# Shaping a minibinder for an Actinomycetes oxidoreductase

The target, an NAD(P)-dependent oxidoreductase from Actinomycetes: MGPRGRTDGPIASTATAAILGAMRTEGVRRLVVVSAAPVGPVPDGDSFLNRHIVLPGISALLKDLYADLRAMEQAMADSLIEWTAIRPPKLVNKPLTRRYRTVIGSNVARGYTISRADVAHAMLAAIGDPVTIRRAIGIAY

The starting binder, 73 residues long: DFEKDSKFSEKGLVYLAIKNTKTGEKAFVMLNAYDPDIYEDARDIIREAKEKDGDDVVIGMFVKSLEEAIKKQ

A model of the two together, with the target as the first chain:
């Protein structure tokens, strides 16, 4: 089984449903997830970036990814759990710095990249940070 | 156990179960399925925190395969 198309398409939203069930079973209230900056309000962003980096195939793939992440965030918002969604821009492969900007409820202005290590740091730091509960957090350099 | 379960993270989401030993509170951290390399960095940070014994969080890592959770539906 496994028809072509969207059989396994919404990986993040499907995982969210499973995680919410596990949280109920284990009595866990706190959830931190990685989303993406484009999931938030559609930015007016630089039109040049949209014109120069969007390819037909890549654009179609990215649309499905963002739709999946958006559904993930909606599922958490529809629940009663203490969620946080970290929304990074483009991830780069650089060492941990612990120096990056965060914005509660919005994306970071002119924030174009962040390392995977610093995203991991932000996720772990959010666990015990009550101001991030039920909020999306923009992060970037 | 953690590394055995993390092999699956190269193709899907992996979550971490974290427990604060002072309060007993638990948290799940769900890693990005579309960029699983974050997982290695999170694992390294968690391991360093456990070695330091420094803070209010004891990191009990339990990695569960997402495919197995989905199959139970």
């Amino acid at each position: 089984m496994g028809p072509r198309g969207r059989t396994d398409g919404p990986i993040a939203s499907t995982a969210t449903a499973a995680i919410l069930g596990a949280m109920r079973t284990e009595g866990v209230r706190r959830l931190v997830v990685v989303s993406a900056a484009p999931v938030g309000p559609v930015p007016d962003g630089d039109s040049f970036l949209n014109r120069h980096i969007v390819l037909p195939g890549i654009s179609a793939l990215l649309k499905d990814l963002y739709a999946d992440l958006r559904a993930m965030e909606q599922a958490m918002a529809d629940s009663l759990i203490e969620w946080t969604a970290i929304r990074p821009p483009k991830l780069v492969n650089k060492p941990l710095t612990r120096r990056y900007r965060t914005v509660i409820g919005s994306n970071v202005a002119r924030g174009y990249t962040i390392s995977r290590a610093d995203v991991a740091h932000a996720m772990l730091a959010a666990i015990g940070d009550p101001v991030t509960i039920r909020r999306a957090i923009g992060i970037a350099y | 156990d953690f590394e055995k379960d993390s092999k699956f993270s190269e193709k899907g989401l992996v979550y971490l179960a974290i427990k604060n030993t002072k309060t007993g509170e638990k948290a799940f951290v769900m890693l990005n399925a579309y960029d699983p390399d974050i997982y290695e960095d999170a694992r390294d940070i968690i391991r360093e925190a456990k070695e330091k014994d420094g803070d209010d969080v004891v990191i009990g890592m339990f990695v569960k395969s997402l495919e197995e959770a989905i199959k139970k539906q």

The site combines a strand edge with neighbouring helices. The binder's second strand pairs with target R30, V32 and V34 through backbone hydrogen bonds, while its second helix lies against target R116, A120 and L124. Between these binder elements, a loop reaches target L65, D68 and L69.

Every structure and binding outcome here is computed, not measured. Swaps are always in the binder, and each variant is built on and compared with the best design so far.

## Variant 1

Q: What does I45K+A69I do?

A: It is predicted to impair binding and is dropped. No reliable pose emerges. In the second helix, binder I45 rested against target L96, A120, H121 and L124, a largely greasy patch that probably disfavors lysine's charge. A69I, at a position without steady contact, could also contribute.

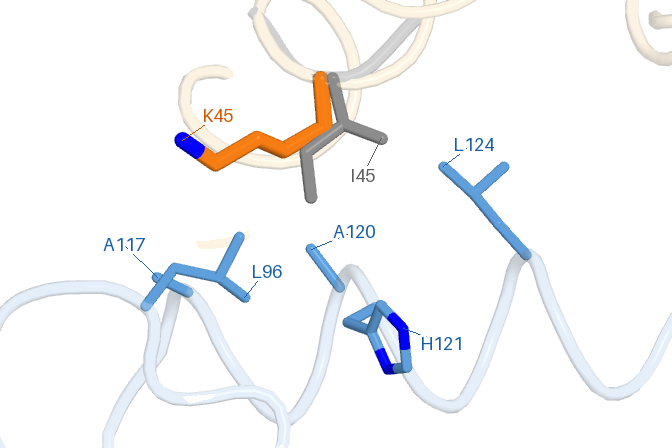
I45K near target L96, A120, H121 and L124, with the old side chain gray, the new one orange and target residues blue. Each close-up shows one of several predicted models, with close polar atoms joined by dashes; the discussion ignores those that don't recur across predictions.

## Variant 2

Q: How does K26R+D41S fare?

A: Predicted binding is about the same, so neither swap is kept. On the pairing strand, binder R26 retains lysine's contact with target V28 and adds hydrogen bonds to the backbone of target E26 and G27. Binder S41 still touches target A117 but leaves R116, possibly offsetting that gain.

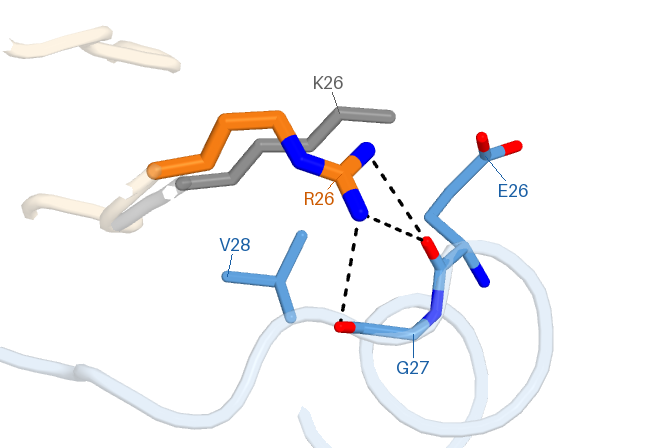
K26R beside target E26, G27 and V28.

## Variant 3

Q: What comes of F8Y+A49V?

A: This is a better predicted binder, and both swaps carry forward. Binder V49, in the second helix, reaches target L124, which alanine did not, plausibly extending the hydrophobic contact. Binder D37 and D41 also gain salt bridges to target R116. Position 8 has no steady contact either way, though an indirect effect remains possible.

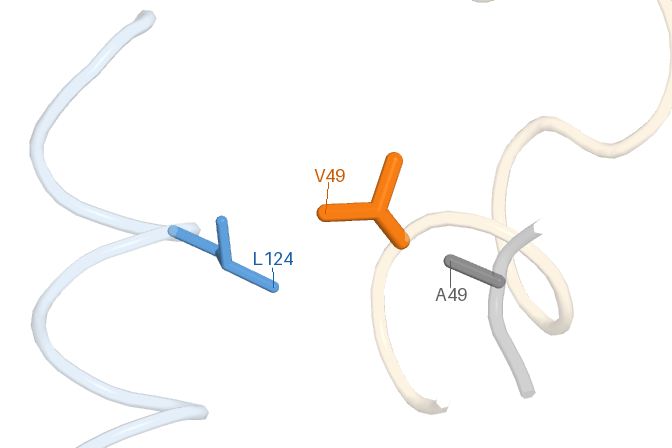
A49V beside target L124, with the old binder overlaid on the new pose.

## Variant 4

Q: What about L13H+A27W?

A: The pair is predicted to be very harmful and is discarded. Binder position 13 still meets target A15, and position 27 still meets target R30 and I127, but binder Y34 loses target L69. Tryptophan may crowd the paired strands, or histidine may be too polar for its spot.

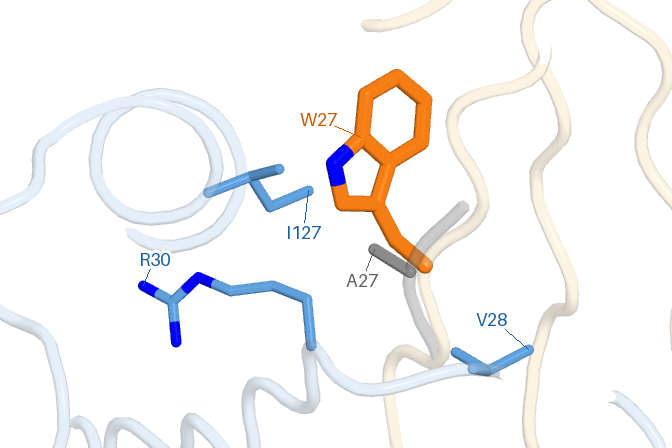
A27W among target V28, R30 and I127.

## Variant 5

Q: How does D44A+I45V compare?

A: It is predicted to improve binding and becomes the best design so far. Binder A44, replacing an aspartate without steady contact, grazes target R116, A117 and A120. Binder V45 keeps target A120 but releases L124, while binder E48 gains target H121. Smaller nonpolar side chains may let this helix settle more comfortably.

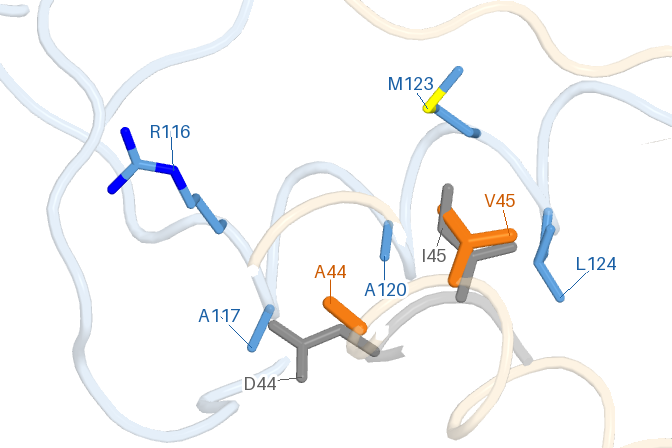
I45V and D44A near target R116, A117, A120 and L124.

## Variant 6

Q: What happens with A27V+E67M?

A: The result is a much poorer predicted binder and is set aside. Binder V27 touches target R30 and I127 as alanine did, and position 67, in the third helix, stays off the interface. Contacts leave the drop unexplained, although this and variant 4 together suggest little room at position 27.

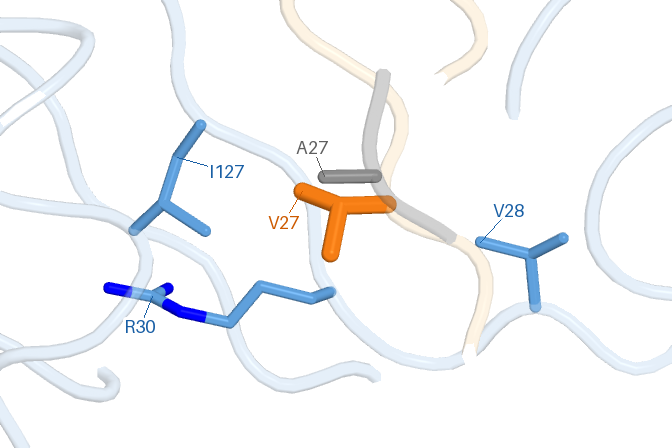
A27V next to target V28, R30 and I127.

## Variant 7

Q: What is the effect of E10Y+I18F?

A: It is predicted to impair binding severely, so it is dropped. Binder Y10 reaches target A15, and F18, on the first strand, presses on target L124 and I127 where isoleucine only brushed I127. However, the pose shifts, and binder Y34 loses target I11 and D68. The added bulk may pull that loop out of place.

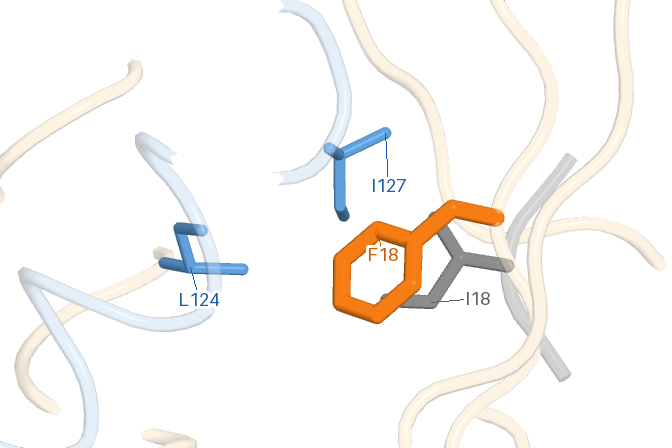
I18F against target L124 and I127.

## Variant 8

Q: Where does N32W+Y34V lead?

A: Predicted binding falls sharply, and the variant is abandoned. Binder Y34 lay against target I11, L65, D68 and L69 and hydrogen-bonded to D68. Valine, short and lacking a hydroxyl, holds none of these. Binder position 32 trades target V34 for A12 as the pose moves. Losing the tyrosine is a likely cause, though tryptophan may contribute.

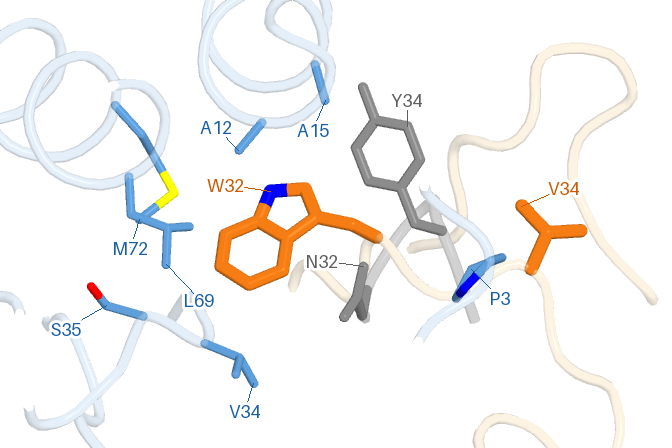
Y34V and N32W near target A12, V34 and L69, with the old binder overlaid on the new pose.

## Variant 9

Q: How does I18E+M30I turn out?

A: These swaps are predicted to be very harmful and are not kept. The complex has no dependable pose. Binder M30 paired with the target strand and nestled against target I19, V33 and M72, where branched isoleucine may fit badly. Alternatively, a charge at binder position 18, which skimmed target I127, may disturb the fold.

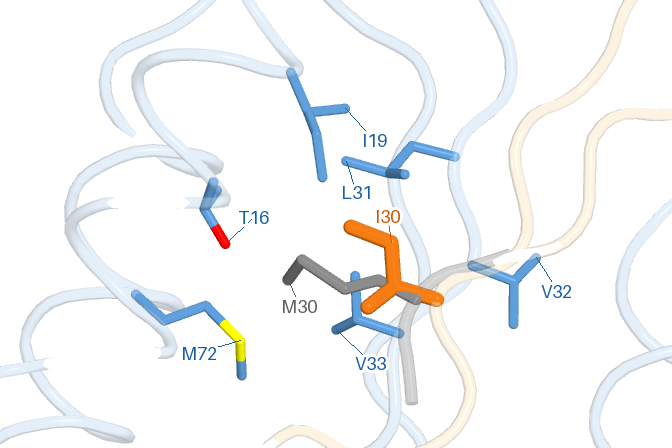
M30I among target I19, V33 and M72.

## Variant 10

Q: What follows from D41P+E67Q?

A: This is a poorer predicted binder and goes no further. Binder P41 still touches target R116 but cannot form aspartate's salt bridge. The pose shifts, and binder E48 leaves target H121 and L124, perhaps because proline distorts the second helix. Position 67 remains out of contact.

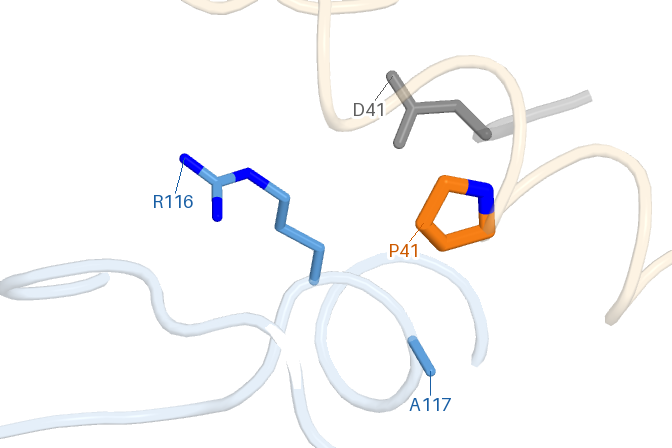
D41P beside target R116 and A117, with the old binder overlaid on the new pose.

## Variant 11

Q: What does F28I+E67S bring?

A: The pair is predicted to be harmless but no help, so it is not adopted. Binder I28 preserves the backbone bonds to target R30 and V32 and the contact with target M23, exchanging target I19 and V28 for L31. An aromatic ring seems dispensable here. Binder S67 makes no steady contact.

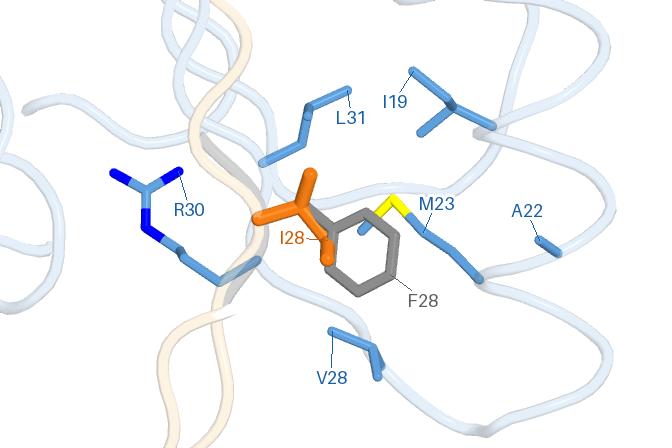
F28I among target I19, M23, V28 and L31.

## Variant 12

Q: How does E48A+A69V perform?

A: It is predicted to be helpful, and both swaps stay. Binder A48 keeps target A120 and L124 while giving up L96 and H121, so removing a charge from this greasy patch may outweigh the lost contact. Binder V69 lightly touches target I11, and binder D37 swaps its hydrogen bond to target N93 for a salt bridge to R116.

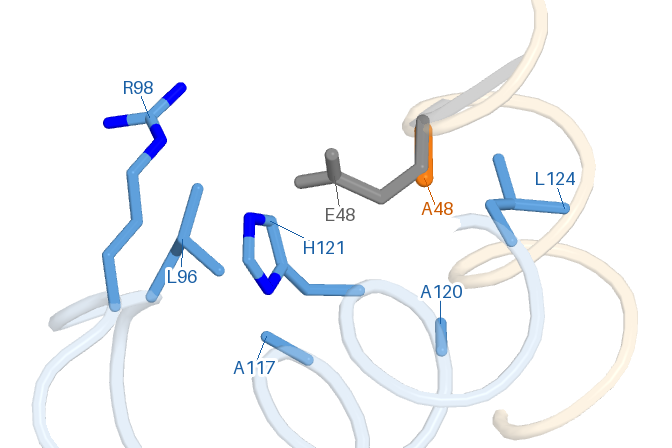
E48A near target L96, A120, H121 and L124.

## Variant 13

Q: What results from S9N+A44L?

A: Predicted binding barely changes, and neither swap is retained. The binder adopts a different pose, in which L44 lacks alanine's contact with target R116 and position 9 still has no steady partner. This says little about whether leucine fits the earlier arrangement.

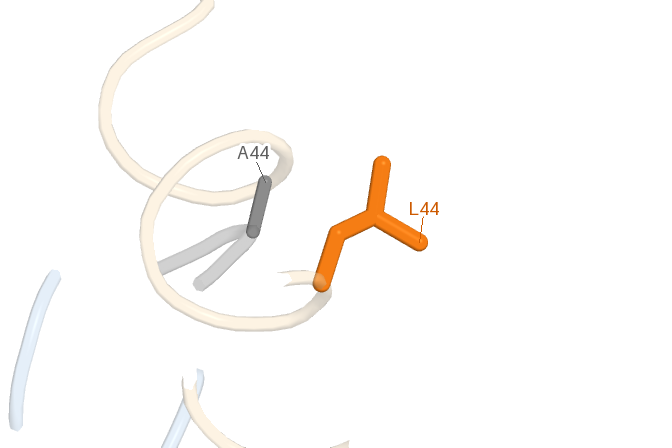
A44L, with the old binder overlaid on the new pose and no target residue close enough to draw.

## Variant 14

Q: And F28M+P36R?

A: This variant is a far poorer predicted binder and is discarded. Binder M28 keeps the strand pairing and touches target M23 and L31, much as the tolerated isoleucine did. That casts suspicion on P36R: neither residue contacts the target steadily, but proline may brace the loop. Nearby, binder D37 loses its salt bridge to target R116.

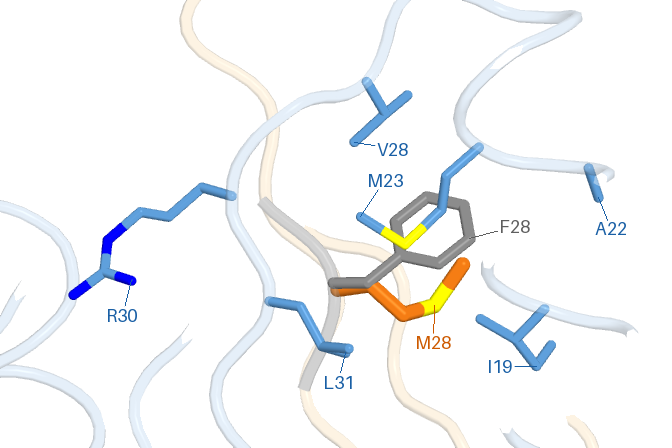
F28M among target A22, M23, V28 and L31.

## Variant 15

Q: What does D41S+G60R change?

A: It is predicted to improve binding and becomes the best design so far. Binder R60, on the third strand, forms a salt bridge with target E26, where glycine offered nothing. Binder S41 replaces a salt bridge to target R116 with a hydrogen bond. D41S brought no gain in variant 2, which hints that R60 matters, but the surrounding sequence differed.

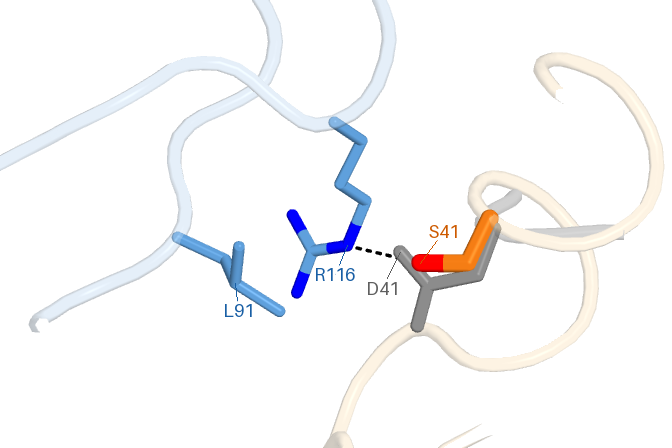
D41S beside target L91 and R116.

## Variant 16

Q: How about F62V+S65P?

A: The pair is predicted to be harmless, without benefit, and is left behind. Binder positions 62, on the third strand, and 65, in the following loop, have no steady target contact before or after, which may explain their tolerance.

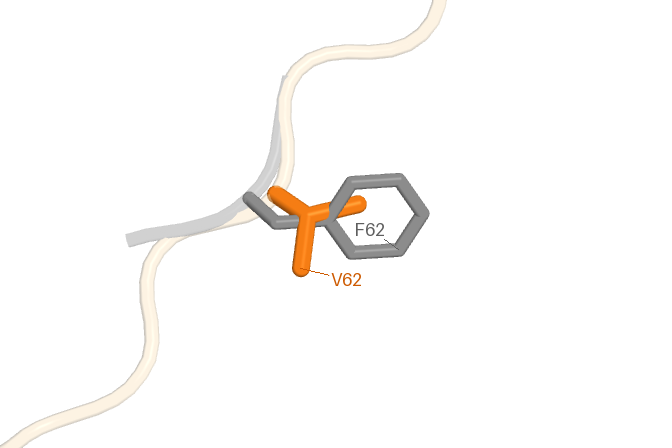
F62V, with no target residue close enough to draw.

## Variant 17

Q: What is the outcome of F2M+F28W?

A: Predicted binding stays about level, so the swaps are not taken up. The pose is different, though. Binder position 2 loses target I58 and L62, while position 28 loses target A22, M23 and V28 along with its strand pairing. Tryptophan may be too large for the earlier arrangement.

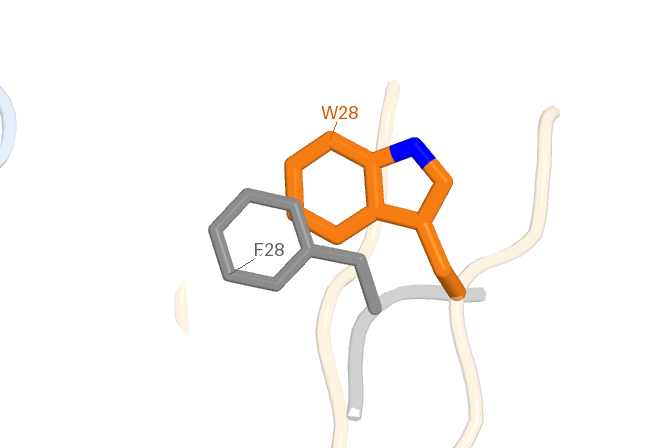
F28W, with the old binder overlaid on the new pose and no target residue close enough to draw.

## What the target wants

Variant 15 is the best overall, a far better predicted binder than the start, with a confidently modelled interface. It carries F8Y+D41S+D44A+I45V+E48A+A49V+G60R+A69V.

Its sequence: DFEKDSKYSEKGLVYLAIKNTKTGEKAFVMLNAYDPDIYESARAVIRAVKEKDGDDVVIRMFVKSLEEVIKKQ

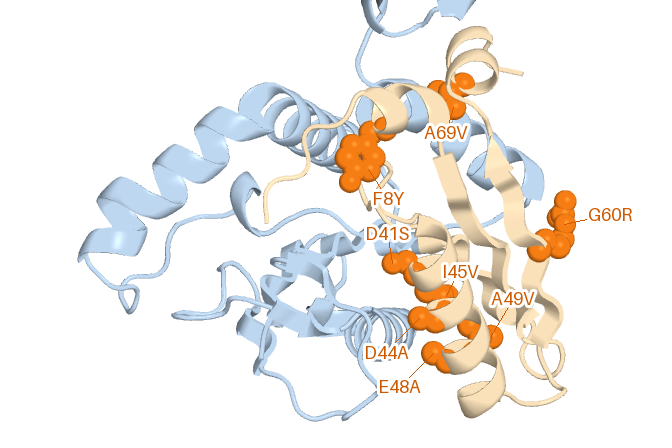
The final complex, with the target pale blue, the binder pale orange and side chains changed from the start as orange spheres.

Because swaps came in pairs, individual credit is inferred. The predictions favor a binder strand paired with target R30, V32 and V34, carrying small alanine at 27, phenylalanine or isoleucine at 28 and methionine at 30. In the next loop, they favor keeping binder P36 and Y34, whose ring and hydroxyl suit target L65, L69 and D68.

Along the binder's second helix, they favor compact nonpolar residues at 44, 45, 48 and 49, facing the target helix that bears A120 and L124. Polar partners belong around this patch: binder D35, D37 and S41 for target R116, and binder R60 for target E26.

The predictions argue against enlarging binder position 27, placing lysine at 45 or proline at 41, replacing I18 with an aromatic or charged residue, and reshaping the loop around Y34.